Stepwise substitutions in a minibinder against a DUF5329 domain-containing protein

The target is a DUF5329 domain-containing protein from Endozoicomonas, and the sequence used here may be one domain of it.
Target sequence: MKIFSLTFLLLINISVLNNAYAETPSSEIDHLIAYVARSNCDFIRNGSSHPSSEAVEHMQNKYKYFRKKIKTAEQFIEMSASKSTLSGKPYWIKCPDRKEVPSQAWLLEELSRYRQNK
The binder is a 72-residue helical minibinder.
Starting design: ESEFDALLRALEEAFPDRRHWREFERASRRFLREARRERPGLPESALFQSFLGFIRRFVAERGIDSERLMSI

Predicted starting complex, target first:
Amino acid sequence: MKIFSLTFLLLINISVLNNAYAETPSSEIDHLIAYVARSNCDFIRNGSSHPSSEAVEHMQNKYKYFRKKIKTAEQFIEMSASKSTLSGKPYWIKCPDRKEVPSQAWLLEELSRYRQNK
Amino acid sequence: ESEFDALLRALEEAFPDRRHWREFERASRRFLREARRERPGLPESALFQSFLGFIRRFVAERGIDSERLMSI
């Protein structure tokens, strides 16, 4: 019973430690913005192509507008970087030498990498 | 805080002038009140989509410069 209880406490502590060492939603969001900023990709909104600097400005404006609703990095991606709110058109990203992909998928992939490497 | 409240804050900042904003705000309250009264069982997500349609029509009918609005 004591050995079983110790093993259970260790598993709980590992989960708590992992959560305690997990980046805050704001640090994850800051990472995603920086990732876009340093990319050499074009951001496609409503059929128009934008450089990374304009994409960052646009994401930051939507983040400001939806800040009180955005609690997680996933919500930031969905609300600020995935599609036009009024038109409903998905955003796309075109990086050099790569196929065009939905911006949501591209950012979720980077979020996953960030969480694994921290 | 609701998706409606967040969207209304973004729209207020994006409207080209306060006269159009005040007119829009009044029309928005009327639209949402009437939609809820006429369809009380409508899911909030469906009401939100209907409200997006209302915004697009409101802006188009008045010739409001919608570039900033549509970038939301």
């Amino acid at each position: 019973m004591k050995i079983f209880s110790l093993t259970f406490l260790l598993l709980i502590n590992i989960s708590v430690l992992n959560n305690a060492y997990a980046e805050t939603p704001s640090s994850e969001i800051d990472h995603l913005i920086a990732y876009v900023a340093r990319s050499n990709c074009d951001f496609i909104r409503n059929g128009s192509s934008h450089p990374s600097s304009e994409a960052v400005e646009h994401m930051q404006n939507k983040y400001k507008y939806f800040r009180k609703k955005i609690k997680t990095a996933e919500q930031f991606i969905e609300m600020s970087a995935s599609k036009s709110t009024l038109s409903g058109k998905p955003y796309w990203i075109k990086c050099p030498d790569r196929k065009e992909v939905p911006s949501q998928a591209w950012l979720l992939e980077e979020l996953s990498r960030y969480r694994q490497n921290k | 805080e609701s998706e409606f409240d967040a969207l209304l804050r973004a729209l207020e900042e994006a409207f080209p002038d306060r006269r159009h904003w005040r007119e829009f705000e009044r029309a928005s309250r009327r639209f949402l009140r009437e939609a809820r009264r006429e369809r009380p069982g409508l899911p909030e997500s469906a009401l939100f989509q209907s409200f997006l349609g209302f915004i697009r029509r409101f802006v188009a009918e008045r010739g409001i410069d919608s570039e900033r609005l549509m970038s939301i």

All structures and binding effects described here are computed; none has been measured.

In the starting model, the binder's helix 1 lies against a target helix rich in lysine and aromatic residues. Binder Glu3 pairs with target Lys69, Ala6 rests on Phe66, Ala10 on Tyr65, and Glu13 pairs with Lys64 while touching Tyr65. Arg9 hydrogen-bonds to the backbone of Tyr65. The binder's other contact region meets a target loop: Ile55 and Met70 sit on Leu86, Arg56 bonds to that leucine's backbone, and the backbones of Met70 and Ile72 bond to Ser84. Ile72 also makes backbone bonds with Thr85 and Leu86, and the backbone of Ser71 bonds to target His58.

The first step makes two substitutions, I55L in helix 3 and S71Y in helix 4. The pair ranks worse, so the starting design stays the best design so far. Ile55 touches target Leu86, and Ser71 uses its backbone to reach His58. The variant has no reliably modelled pose, so its new contacts can't be read, and the two effects can't be separated.

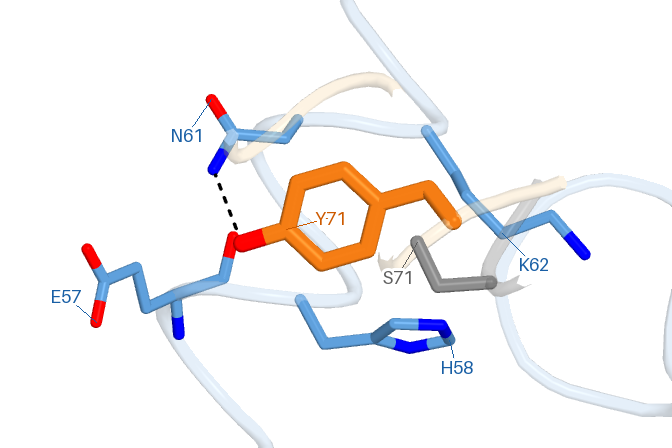
Close-up of S71Y, old side chain gray, new one orange, and target residues Glu57, His58, Asn61 and Lys62 blue. In every panel, a dashed line is a polar contact in that particular model; the text follows the consensus of the predictions, so the two can differ.

Next comes E13Y, alone, in helix 1. The calculation sees practically no change, and the substitution is not carried forward. Glu13 has a salt bridge with target Lys64 and a contact with Tyr65; Tyr13 keeps only the latter. Perhaps an aromatic contact with Tyr65 makes up for the lost charge pair.

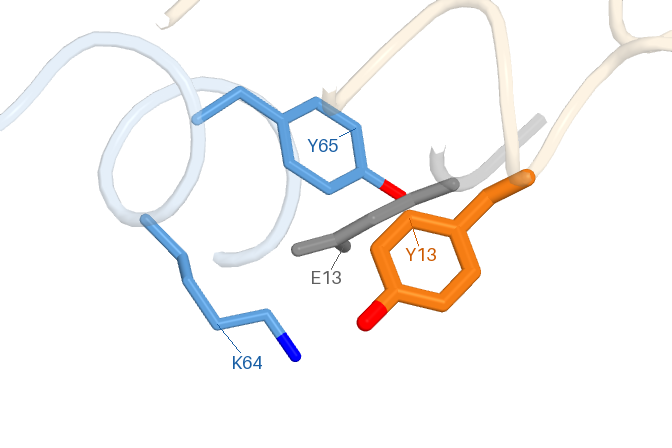
Close-up of E13Y with target residues Lys64 and Tyr65.

The following step combines A6L in helix 1 with R56E in helix 3. It is disfavored by the calculation, and the best design so far is unchanged. Ala6 sits on target Phe66, while the Arg56 side chain bonds to the backbone of Leu86. Neither replacement has a dependable modelled position. Reversing the charge at 56 may cost that bond, but the larger residue at 6 could matter just as much.

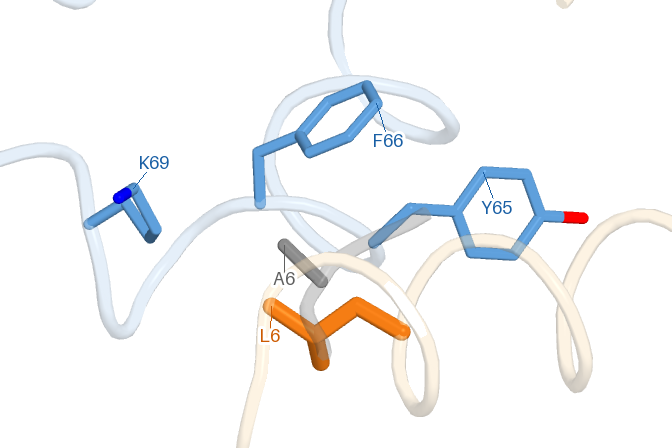
Close-up of A6L with target residues Tyr65, Phe66 and Lys69.

I72A is then tried by itself, in the loop at the binder's C-terminus. Predicted affinity is lower, and Ile72 stays. Ile72 holds target Ser84, Thr85 and Leu86 through its backbone, which alanine also has, so the listed contacts don't explain the loss. The variant's own pose is too uncertain to help.

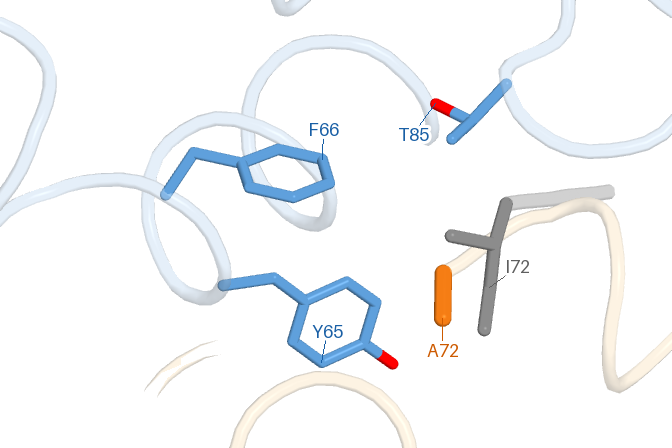
Close-up of I72A, laid onto the earlier design's pose, with target residues Tyr65, Phe66 and Thr85.

Positions 6 and 56 change together again, this time as A6V and R56I. The pair is predicted to diminish binding and is dropped. Ala6 still starts on target Phe66 and Arg56 on the backbone of Leu86, and the model again can't settle the replacements. Isoleucine's nonpolar side chain can't make arginine's hydrogen bond, a likely contributor, though valine's share is unknown.

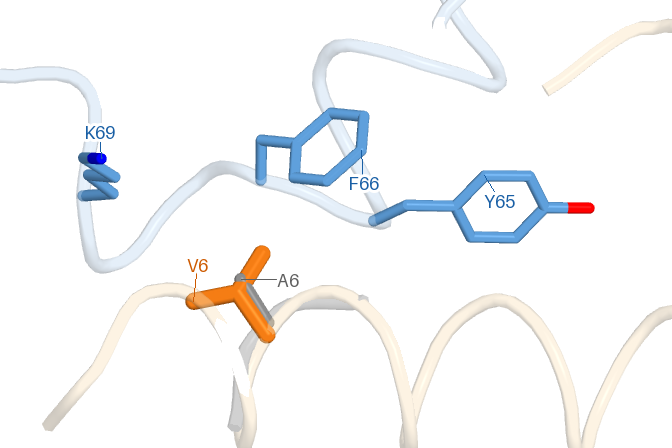
Close-up of A6V, laid onto the earlier design's pose, with target residues Tyr65, Phe66 and Lys69.

Now A10L in helix 1 is paired with S50R in helix 3. The result is roughly level with the best design so far, which is retained. Ala10 touches only target Tyr65; Leu10 reaches Lys62, Tyr65 and Phe66. Position 50 has no lasting target contact either way. Backbone bonds from Met70 to Ser87 and from Ile72 to Lys62 and Tyr91 appear, but Glu13 loses its Lys64 salt bridge and Ser71 its bond to His58. The gains and losses may simply offset each other.

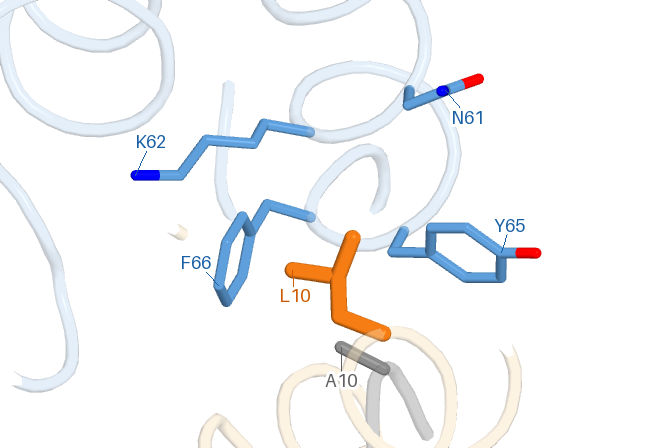
Close-up of A10L with target residues Asn61, Lys62, Tyr65 and Phe66.

A10W and R56K are substituted together next. Again the ranking hardly moves, and neither is kept. Trp10 spreads over target His58, Asn61, Lys62, Tyr65 and Phe66, and Ile72 gains a backbone bond to Thr85. Against that, Glu13 loses both Lys64 and Tyr65. Lys56 gives up arginine's bond to the Leu86 backbone but rests on Leu86 itself. The bulky tryptophan may be gaining surface at Glu13's expense.

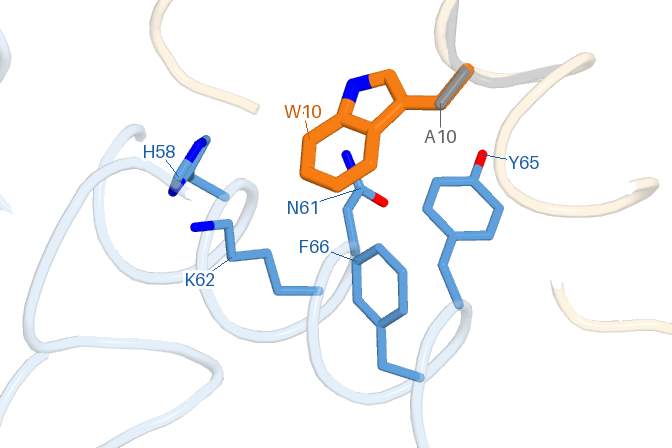
Close-up of A10W, with the old binder laid onto the new pose, and target residues His58, Asn61, Lys62, Tyr65 and Phe66.

R56I returns, now alongside I72F. This combination ranks worse, leaving the best design so far as it was. Arg56 bonds to the backbone of target Leu86, and Ile72 makes its backbone bonds to Ser84, Thr85 and Leu86. The model places neither new residue with confidence. Losing arginine's polar group could again hurt, but phenylalanine's part can't be isolated.

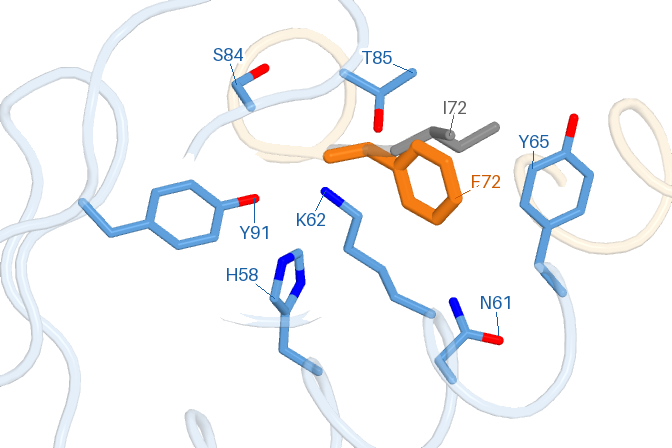
Close-up of I72F with target residues His58, Asn61, Lys62, Tyr65, Ser84, Thr85 and Tyr91.

L7M, a single substitution in helix 1, follows. It is favored by the calculation and becomes the best design so far. The reason isn't visible at position 7: Leu7 only grazes target Phe66 and Thr85, and Met7 has no lasting contact in this model. Elsewhere, binder Glu67 now touches Ser48 on a target strand, but that alone hardly accounts for the gain.

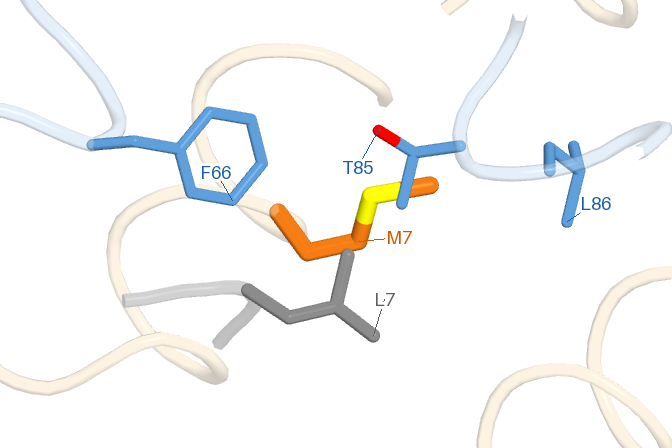
Close-up of L7M with target residues Phe66, Thr85 and Leu86.

Starting from the Met7 design, the next step joins A6G in helix 1 with E67G in helix 4. Together they rank better, and both are carried forward. Ala6, now on target Tyr65, becomes a glycine with only a glancing touch there. Glu67 gives up its contact with Ser48 and its bond to His50, while Gly67 forms a backbone bond to Asn46. Glu3 and Phe48 of the binder now reach Phe66, though Glu1, Glu13 and Met70 each lose a contact. Smaller residues may allow a closer fit, but which glycine helps is unresolved.

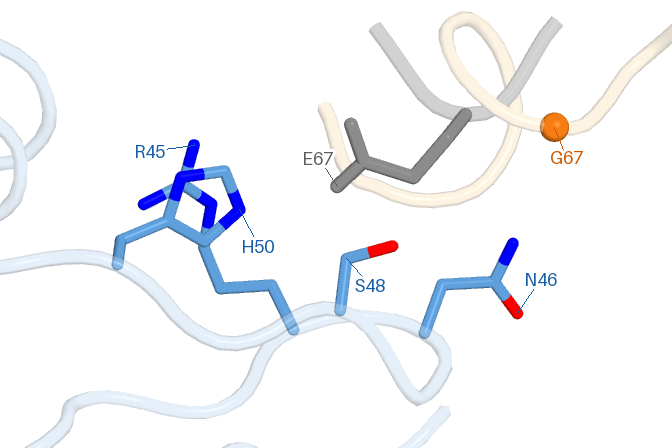
Close-up of E67G with target residues Arg45, Asn46, Ser48 and His50.

L52Q is tested alone in helix 3. Predicted affinity is far lower, and Leu52 stays. Leu52 sits against target Thr85, whereas Gln52 has no pose worth trusting. A polar side chain is probably a poor substitute for a greasy one here.

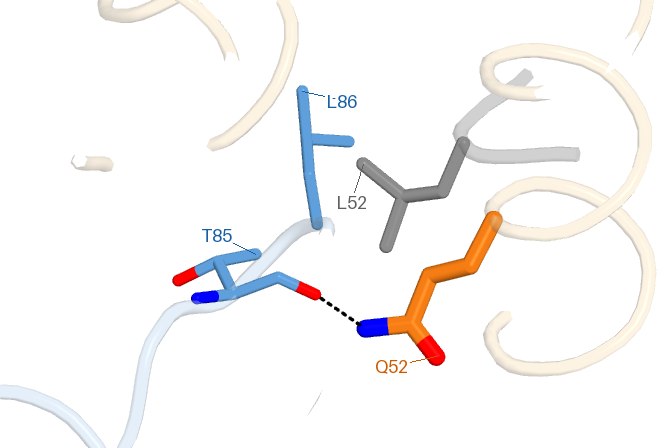
Close-up of L52Q with target residues Thr85 and Leu86.

The same position then receives L52Y, again alone. It also ranks far worse and is rejected. Leu52's contact with target Thr85 has no reliable counterpart in the variant. Tyrosine is aromatic but much larger than leucine, so size is a plausible problem.

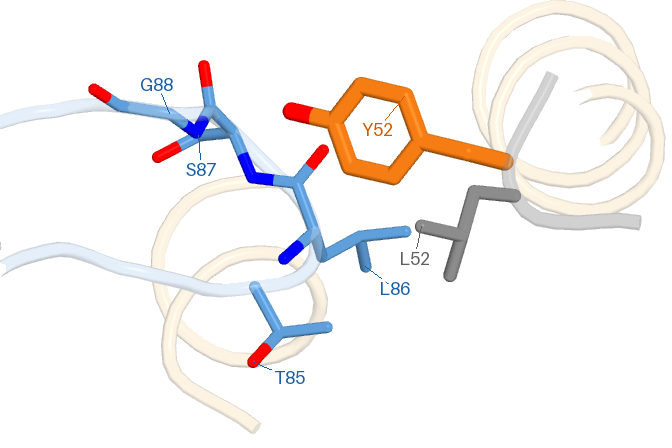
Close-up of L52Y, laid onto the earlier design's pose, with target residues Thr85, Leu86, Ser87 and Gly88.

F48R, also in helix 3, is the next single substitution. It is strongly disfavored by the calculation, and Phe48 remains. Phe48 rests on target Phe66; Arg48 has no lasting target contact. Glu3 loses both Phe66 and its Lys69 salt bridge, and Leu52 loses Thr85. New contacts from Glu1, Arg9 and Glu13 don't compensate. A charged side chain likely can't replace the aromatic one against Phe66.

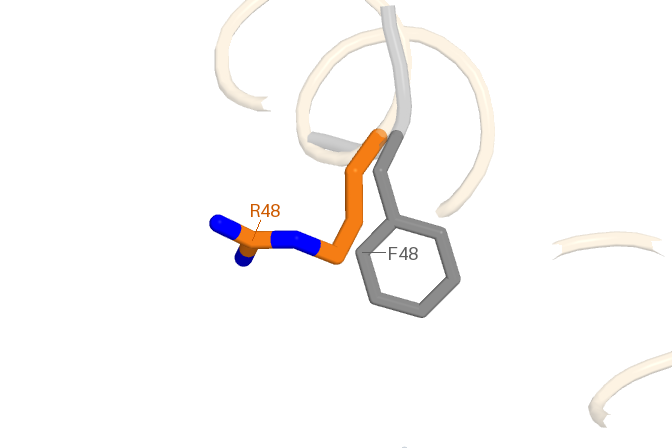
Close-up of F48R, with the old binder laid onto the new pose; no target residue is close enough to be drawn.

A10V in helix 1 and I72P in the C-terminal loop come as a pair. The predicted loss is large, and both are discarded. Ala10 has only a slight touch on target Tyr65 at this stage, while the backbone of Ile72 bonds with Ser84 and Thr85. The variant gives no clear pose. Proline's backbone has less capacity for hydrogen bonding, which may weaken that anchor, but the pairing leaves valine's effect open.

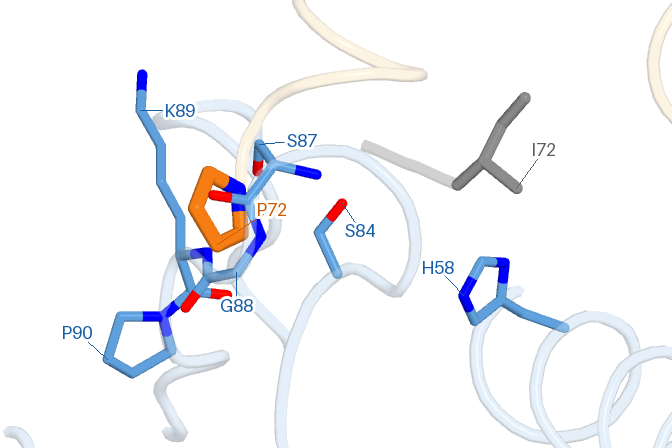
Close-up of I72P, laid onto the earlier design's pose, with target residues His58, Ser84, Ser87, Gly88, Lys89 and Pro90.

Two neighbors in helix 4 change next: M70P and S71N. The double variant ranks far worse, so Met70 and Ser71 are retained. Met70 sits on target Leu86 and Ser87, with backbone bonds to Ser84 and Ser87. Ser71 touches Arg45 and has a backbone bond to Tyr91. No confident arrangement replaces these. Proline may again disrupt backbone bonding, though asparagine's role can't be judged separately.

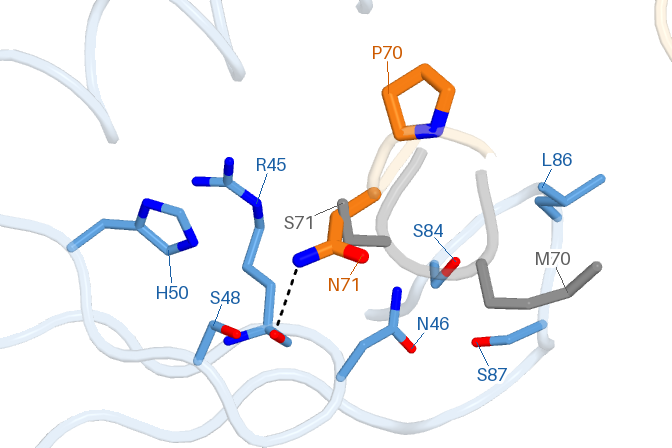
Close-up of S71N and M70P with target residues Arg45, Asn46, Ser48, His50, Ser84, Leu86 and Ser87.

G53A in helix 3 is combined with S71E in helix 4. The pair is predicted to boost binding by a large margin and is the new best design so far. Position 53 has no lasting target contact before or after. Glu71 keeps Ser71's contact with target Arg45 and its backbone bond to Tyr91, then adds a salt bridge with Arg45 and hydrogen bonds to Ser48 and His50. Met70 loses its backbone bond to Ser87. Opposite charges at Glu71 and Arg45 offer a natural explanation, though alanine's contribution isn't isolated.

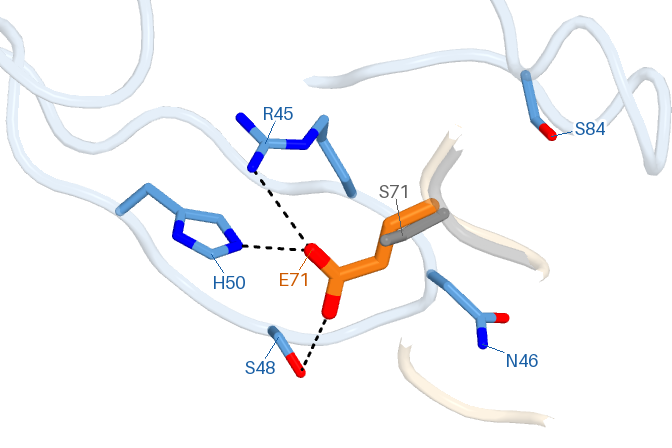
Close-up of S71E with target residues Arg45, Asn46, Ser48, His50 and Ser84.

This is the overall best, ranked far above the starting design, and its interface is modelled with confidence. It carries A6G, L7M, G53A, E67G and S71E.
Final design: ESEFDGMLRALEEAFPDRRHWREFERASRRFLREARRERPGLPESALFQSFLAFIRRFVAERGIDSGRLMEI

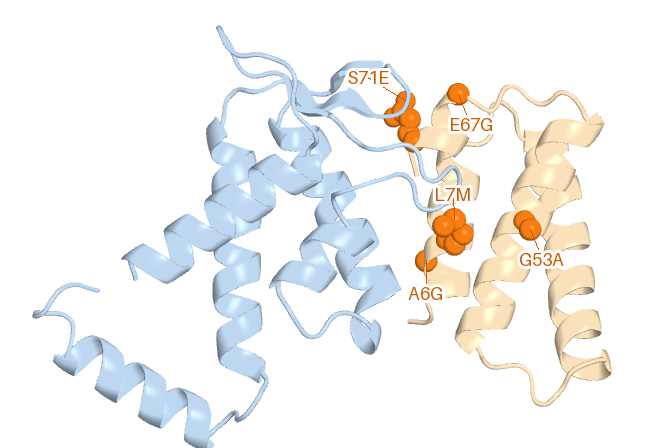
The whole final complex, target pale blue and binder pale orange, with side chains that differ from the start as orange spheres.

So what does this target want from a binder? The predictions favor a nonpolar core from helix 3: an aromatic Phe48 on target Phe66 and Thr85, and Leu52 on Thr85 and Leu86. Arginine at 48, and glutamine or tyrosine at 52, are best avoided. Ile55 and Met70 add nonpolar contact around Leu86. At 56, arginine is the safest choice and lysine looks tolerable; glutamate and isoleucine appear only in poorly ranked pairs.

They also favor acidic residues facing the target's basic ones: Glu3 toward Lys69 and, above all, Glu71 toward Arg45, Ser48 and His50. Glu13 looks less critical, since tyrosine does about as well. Keep Ile72, whose backbone holds Ser84 and Thr85: alanine alone is worse, and phenylalanine and proline fare badly in pairs.

On helix 1, glycine at 6 and methionine at 7 belong to the best design, though the contacts don't fully say why. Leucine and valine at 6 look unpromising, but only from paired substitutions. Extra bulk at 10 adds contacts without a predicted gain, a useful reminder that more contact isn't always better.